# Substitutions in a nanobody against a Gordonia protein

The target was a limonene-1,2-epoxide hydrolase domain-containing protein from Gordonia.

Target sequence: MLIELPRPVAEFFDAVNSRDFDALACCLAEDISYHLAVPHPPVTGRTAVVDALRVSLTAADRVSWEPISHLADHDRTFVERVDRFWFGAHEAAIEVTGVFELAGDTIGAIRDYADLDTWRQRKAAALNAARPTDEGDR

Starting nanobody, numbered sequentially: QLQLVESGGGLVQAGGSLRLSCTASGSTDYMGWFRQGPGKEREFVASINWITGSTYYVDSVKGRFTISRDNAKNTLYLQMNSLKSEDTAVYYCAAFEVYGALVYYHWGKGTRVTVSS

The two are predicted to dock like this:
């Protein structure tokens, strides 16, 4: 029975949710491969992954990547989660399944699966709702 | 195809100011500034949500740099005050789309900023 995430995976979500990019770097292998959305090409290397997440996470006013359930074996953790992003008071959320491969005490690979068309629609709706109305009249 | 044209770079003394501009040929959800100093990799500086006006700055430029927009001119600005020698870099305008953690970039050609002591 598994009731907790493996430590580097739990640390990854904590770092994402606090937007602590030093802590984020610490949980990643130097040569990490992160498929940000399969089947798009991965981002490779610790620095490149941290930079990609810095840009994407700070594009929202607040984020919460919430694990719902997980299964883990020796080297892999499968995480069902909801990734929430806020633009002012307006939330866009997307259901994601991620596969985390461990490399010792760090994460060596991540593959995220999500419906990007659904995400695109939900983000557009949240951004449109967050648009200042007096700028839209000009 | 989206085109970005930067201007406003130059030579300035430490403590001085410069204003960078970037005109975009089309629409985007986000624009921002990146920079590449001598012998360094390109790094993120600041961004603006083109839809909402929300901004983000890296700590090293907070309080000194201001990102802003003029929607009518489709133009992004970076006001750089209290410049330091470590701000010397090629500054790149970027337009980008964000889908969860996935980011698609369009890059400008860059404008050089040199801060002399």
């Amino acid at each position: 029975m598994l009731i907790e995430l493996p430590r580097p995976v739990a640390e990854f979500f904590d770092a994402v949710n606090s937007r602590d990019f030093d802590a984020l770097a610490c949980c990643l292998a130097e040569d990490i491969s992160y498929h940000l959305a399969v089947p798009h090409p991965p981002v490779t290397g610790r620095t490149a992954v941290v930079d990609a997440l810095r840009v994407s996470l700070t594009a929202a006013d607040r984020v919460s990547w919430e694990p719902i359930s997980h299964l883990a074996d020796h080297d892999r953790t499968f995480v069902e989660r909801v990734d929430r992003f806020w633009f002012g008071a307006h939330e866009a959320a997307i259901e994601v399944t991620g596969v985390f491969e461990l490399a010792g005490d760090t994460i060596g690979a991540i593959r995220d699966y999500a419906d990007l068309d659904t995400w695109r629609q939900r983000k557009a709706a949240a951004l449109n709702a967050a648009r200042p109305t007096d700028e839209g009249d000009r | 195809q989206l085109q970005l044209v930067e201007s406003g770079g130059g030579l300035v003394q430490a403590g001085g100011s410069l204003r960078l501009s970037c005109t975009a040929s089309g629409s985007t959800d986000y624009m921002g500034w990146f920079r590449q100093g001598p012998g360094k990799e390109r790094e993120f500086v600041a961004s603006i949500n083109w839809i909402t006006g929300s901004t983000y700055y890296v700590d090293s430029v907070k309080g000194r740099f201001t990102i802003s927009r003029d929607n009518a001119k489709n133009t992004l600005y970076l006001q750089m005050n209290s410049l330091k020698s470590e701000d010397t870099a090629v500054y790149y305008c970027a337009a980008f789309e964000v889908y969860g953690a996935l980011v698609y970039y369009h890059w400008g050609k860059g404008t050089r900023v040199t801060v002399s002591s």

All structures and binding outcomes here came from a model's predictions, not from measurements.

## 1. I51->M and Y105->F

Combining I51->M in CDR2 with Y105->F in CDR3 made binding far less likely, by the model, than for the starting nanobody, the initial reference. I51 had touched target L127 and R131, whereas methionine kept only L127. F105 lost tyrosine's steady contact with target V55. Either loss could have mattered.

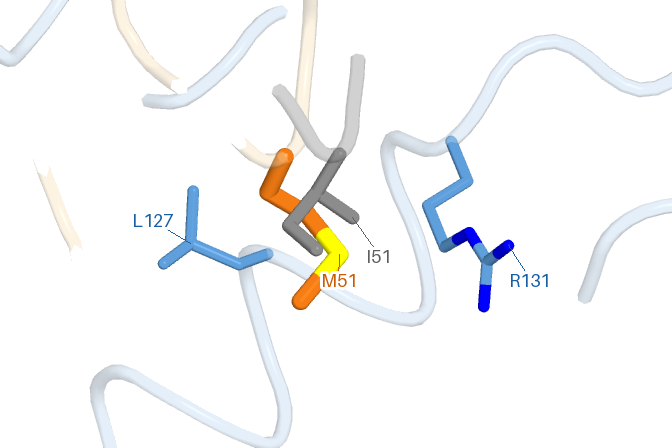
I51->M beside target L127 and R131, with the old side chain gray, the new one orange and target residues blue. These views use one predicted model apiece and draw its polar contacts as dashes; the text counts only contacts that most of the models share.

## 2. Y30->M and A101->F

The variant with Y30->M in CDR1 and A101->F in CDR3 was predicted less likely to bind. M30 still touched target A59 but lost tyrosine's hydrogen bond to its backbone. F101 kept target L36 while exchanging W65 for I94 and V96, so the ring may have been too large for alanine's niche.

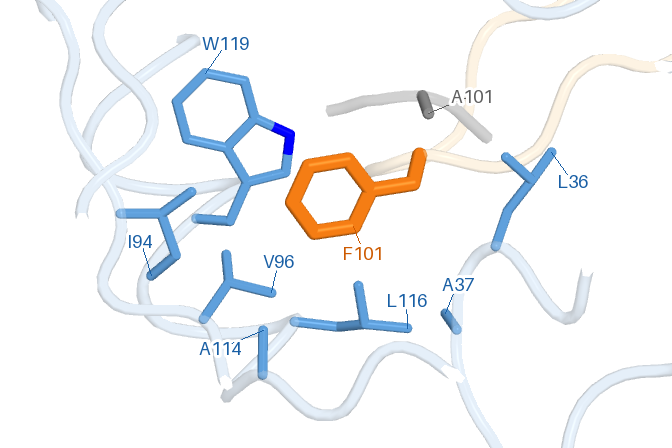
A101->F among target residues including L36, I94 and V96.

## 3. Y30->L and L102->Y

Y30->L with L102->Y lowered the modelled likelihood of binding. L30 touched target V55 and A59 without the backbone hydrogen bond. In CDR3, Y102 added target A37 to L36 and H40, but binder A101 lost L36 and binder Y104 lost its hydrogen bond to H40. The larger ring may have disturbed its neighbors.

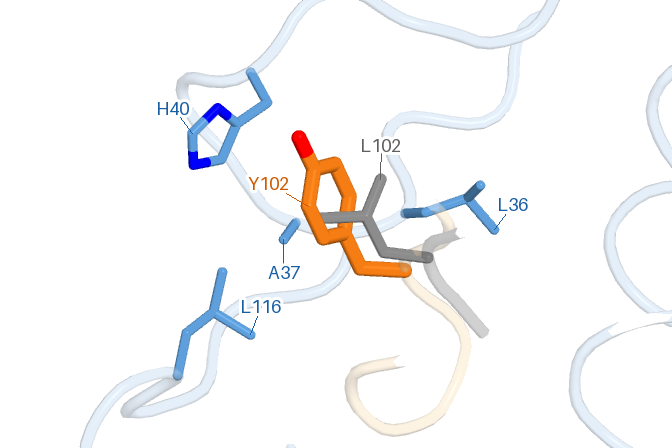
L102->Y with target L36, A37, H40 and L116.

## 4. Y104->P and Y105->F

With Y104->P and Y105->F, the model found binding far less likely. Y104 had hydrogen-bonded to target H40, and Y105 had rested against target V55. The variant could not be placed reliably, leaving its contacts unknown. Proline restricts the backbone and might have distorted CDR3.

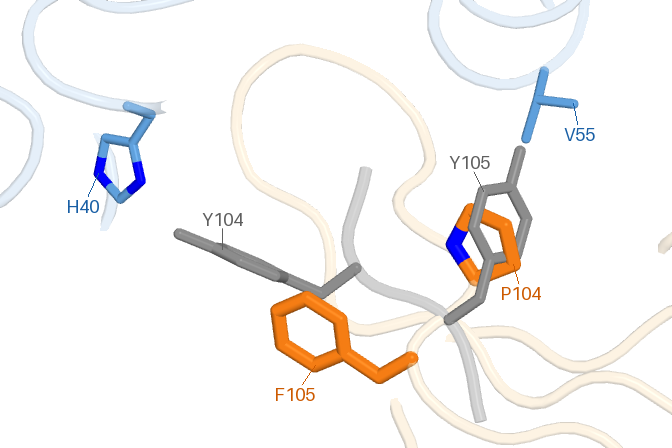
Y104->P and Y105->F laid onto the earlier design's pose, near target H40 and V55.

## 5. N49->L and V98->Y

The pair N49->L and V98->Y left the nanobody far less likely to bind, by the model. N49, at the start of CDR2, had only grazed target A59, F87 and L127. V98 in CDR3 had sat against target S56 and A59, with a backbone hydrogen bond to K123. No dependable complex emerged, so crowding by the new ring was only a possibility.

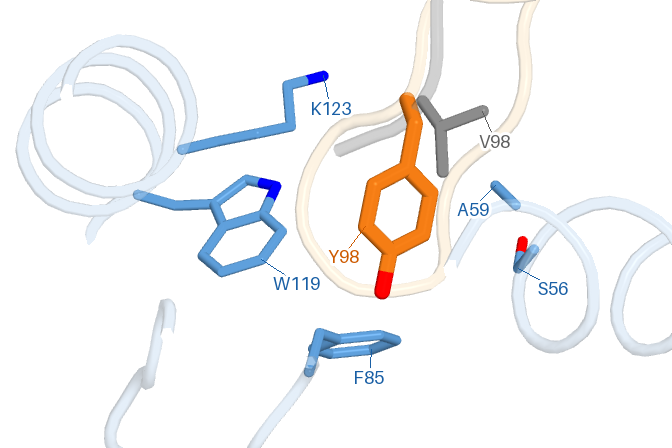
V98->Y with target S56, A59, F85, W119 and K123.

## 6. V98->Q and G100->Y

Together, V98->Q and G100->Y made binding more likely in the model, and this variant became the reference. G100 had scarcely reached the target. Y100 filled a largely hydrophobic pocket, touching target W65, D83, F85, I94, V96, L116 and W119 and hydrogen-bonding to R81 and D83. Q98 kept valine's contacts and added hydrogen bonds to target K123 and the S56 backbone, although binder D29 lost its salt bridge to K123. A ring with a polar tip seemed well suited to this pocket, but neither substitution was tested alone.

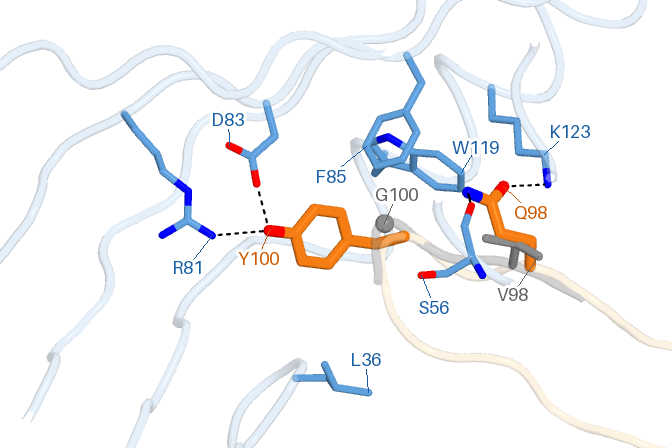
G100->Y and V98->Q among target residues including S56, R81, D83, W119 and K123.

## 7. I51->Y and Y99->G

For I51->Y with Y99->G, predicted binding was far less likely than for the new reference. I51 had lain against target L127 and R131, and Y99 against target L116 and R120. The variant's placement was too uncertain to explain the result, though glycine might have loosened CDR3.

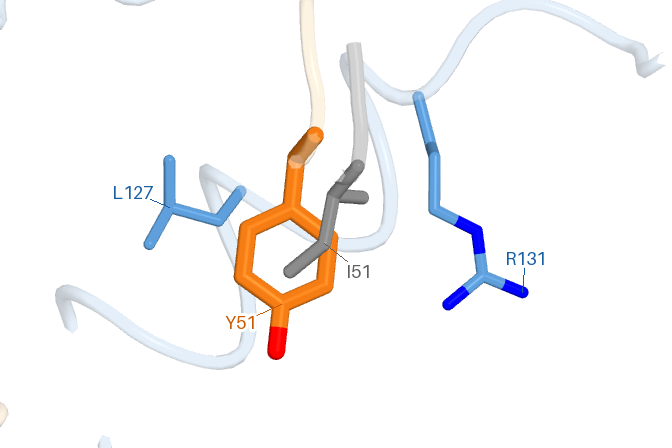
I51->Y near target L127 and R131.

## 8. Y30->F and A101->T

Y30->F plus A101->T raised the predicted likelihood of binding, and both were carried forward. F30 gave up the hydrogen bond to target A59 but still touched that residue, and traded target K123 for F87. Binder D29 regained its salt bridge to K123. T101 kept target L36 and added L53 and W65, losing a backbone hydrogen bond to S56. Compared with the earlier substitutions at these positions, the pair suggested a preference for a ring at 30 and modest bulk at 101.

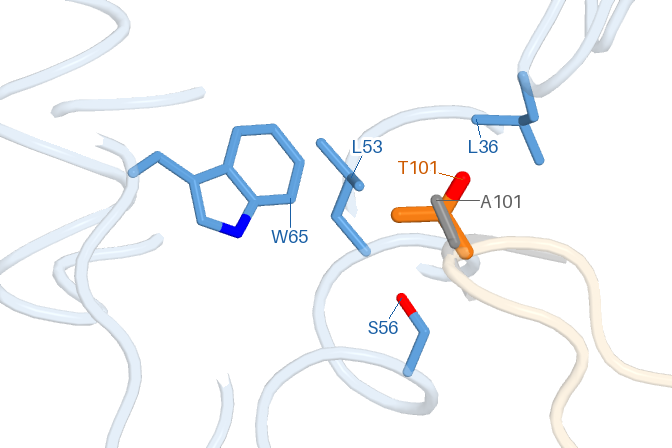
A101->T with target L36, L53, S56 and W65.

## 9. Q98->L

Q98->L alone gave a variant more likely to bind, by the model, which became the reference. Glutamine's side chain had hydrogen-bonded to the backbone of target S56. Leucine instead nestled against target S56, A59 and W119, keeping the backbone hydrogen bond to K123 but not the one to W119. Binder E97 gained a salt bridge to K123. Nonpolar packing apparently served this site better than a polar amide.

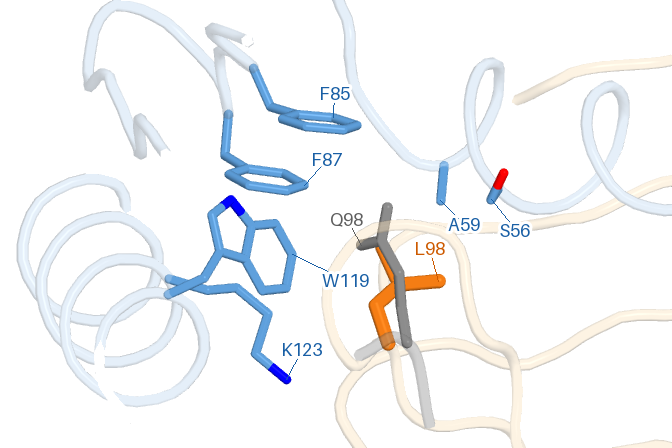
Q98->L among target residues including S56, A59, W119 and K123.

## 10. Y99->R and T101->G

Introducing Y99->R and T101->G made modelled binding far less likely. Y99 had touched target R120. Arginine instead met target W119 and formed salt bridges with D83 and D112, but came close to the positively charged R81. G101 lost target L53 and W65, and binder Y100 also lost W65. Repulsion and lost packing may have outweighed the salt bridges.

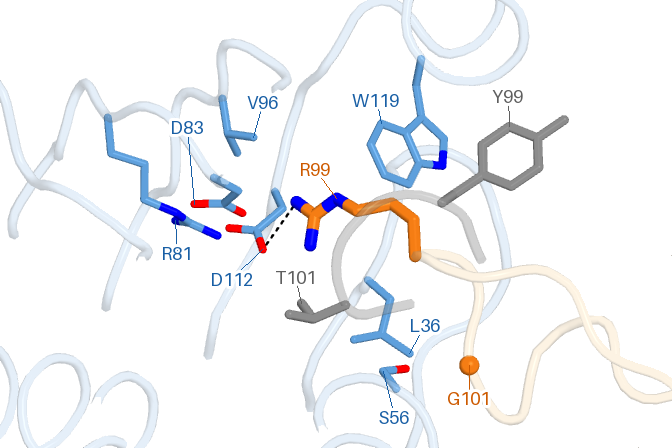
Y99->R and T101->G, with the old binder laid onto the new pose, near target residues including R81, D83 and D112.

## 11. I51->Q

After I51->Q, the model rated binding about as likely as before, and the reference kept isoleucine. Glutamine stayed against target R131 but lost L127, suggesting that this position's contact with L127 was dispensable.

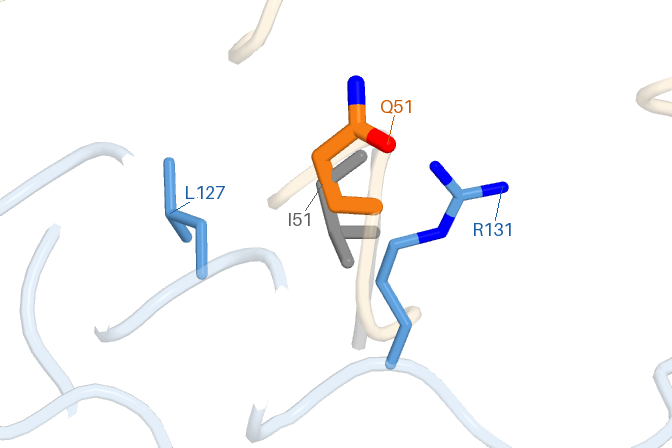
I51->Q beside target L127 and R131.

## 12. Y56->Q

The Y56->Q variant was less likely to bind, according to the model. Y56, just past the CDR2 loop, had spanned target R54 and T58, while glutamine reached only T58. Binder Y100 also lost target W65. The broad ring probably covered this helix surface better than a narrow, flexible side chain.

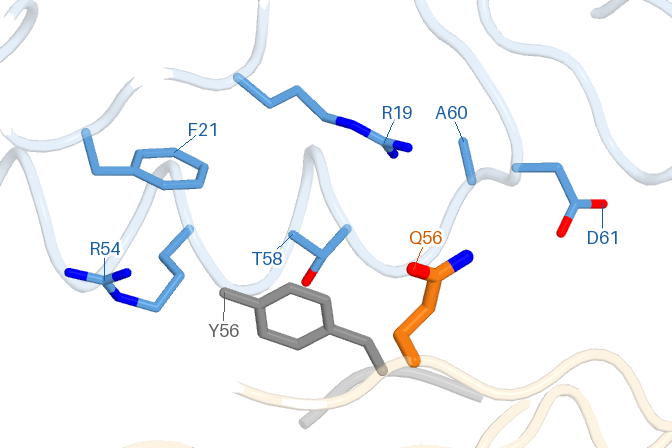
Y56->Q near target residues including R54, T58 and D61.

## 13. I51->L and Y105->I

Pairing I51->L with Y105->I reduced the computed likelihood of binding. L51 kept target L127 but lost R131, and I105 had no lasting contact with target V55. The same losses appeared in the first variant, hinting that at least one of these contacts mattered.

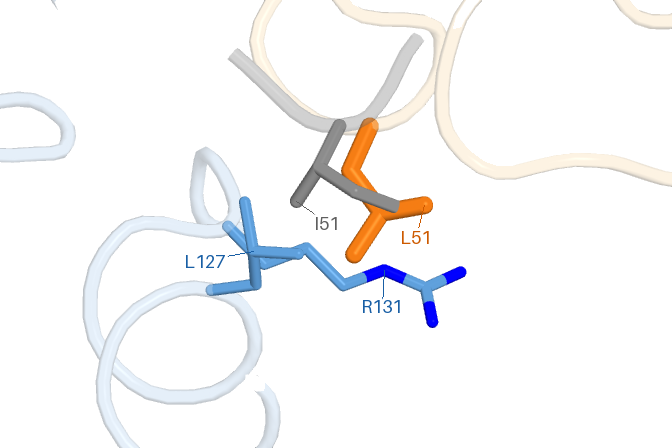
I51->L with target L127 and R131.

## 14. N49->W and I51->M

A variant carrying N49->W and I51->M was judged far less likely to bind by the model. W49 pressed against target A59, F87 and L127, which asparagine had only brushed, but M51 had no stable contact with the target. Binder T52 lost target A130, binder S54 its hydrogen bond to D61, and binder E97 its salt bridge to K123. Tryptophan's bulk may have displaced CDR2, though its effect was not isolated.

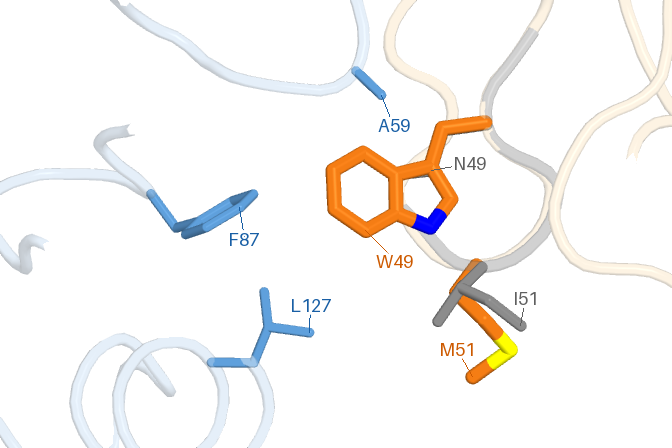
N49->W and I51->M, with the old binder laid onto the new pose, near target A59, F87 and L127.

## 15. I51->Y and Y100->F

With I51->Y and Y100->F, binding was predicted to be far less likely. Y51 kept target L127 and R131 and added N128. F100 remained in the pocket but lost target L116 and, lacking a hydroxyl, the hydrogen bonds to R81 and D83. Losing those bonds was a plausible cause, but Y51, also present in variant 7, could have contributed.

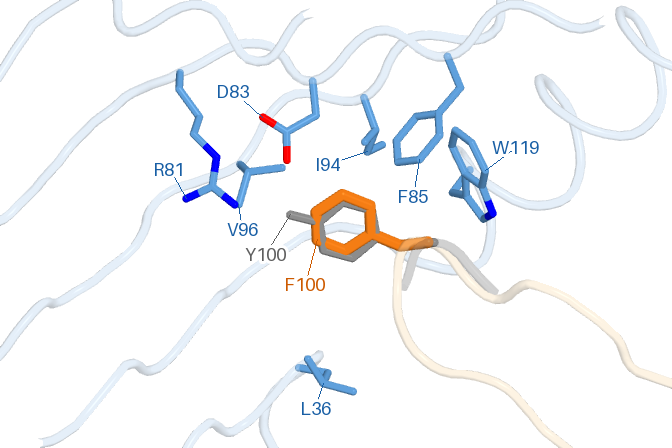
Y100->F among target residues including R81, D83, F85 and W119.

## What the predictions favor

The best design was variant 9, which carried Y30->F, V98->L, G100->Y and A101->T relative to the start. By the model, it was far more likely to bind than the starting nanobody, and its interface was confidently predicted.

Final nanobody: QLQLVESGGGLVQAGGSLRLSCTASGSTDFMGWFRQGPGKEREFVASINWITGSTYYVDSVKGRFTISRDNAKNTLYLQMNSLKSEDTAVYYCAAFELYYTLVYYHWGKGTRVTVSS

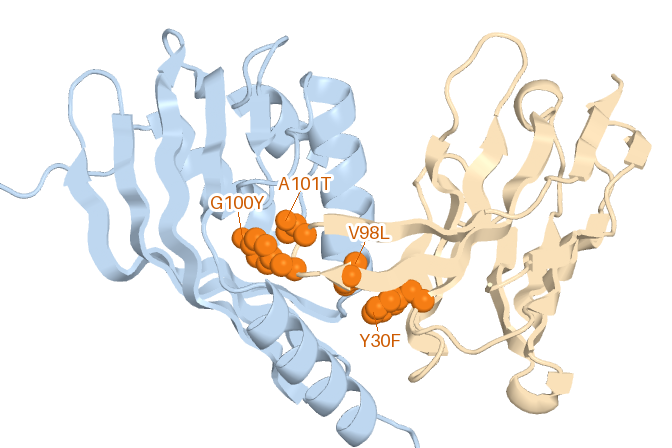
The final complex, with the target pale blue, the binder pale orange and side chains that differ from the start as orange spheres.

The predictions favor an interface centered on the binder's CDR3. Tyrosine at 100 fills the hydrophobic pocket and hydrogen-bonds to target R81 and D83, while a compact threonine at 101 meets target L53 and W65. Leucine at 98, against target S56, A59 and W119, provided the only gain traced to a single substitution.

Around this center, they favor aromatic binder residues: F30 against target A59 and F87, Y56 across target R54 and T58, and probably Y105 on target V55. The binder's acidic D29 and E97 pair with target K123. Position 51 accepts isoleucine or glutamine, both touching target R131.

The predictions disfavor glutamine at binder position 56. On the weaker evidence of paired substitutions, they also argue against leucine or tryptophan at 49, rings at 51, 98, 101 or 102, glycine at 99 or 101, arginine at 99, proline at 104, and removing the hydroxyl of Y100.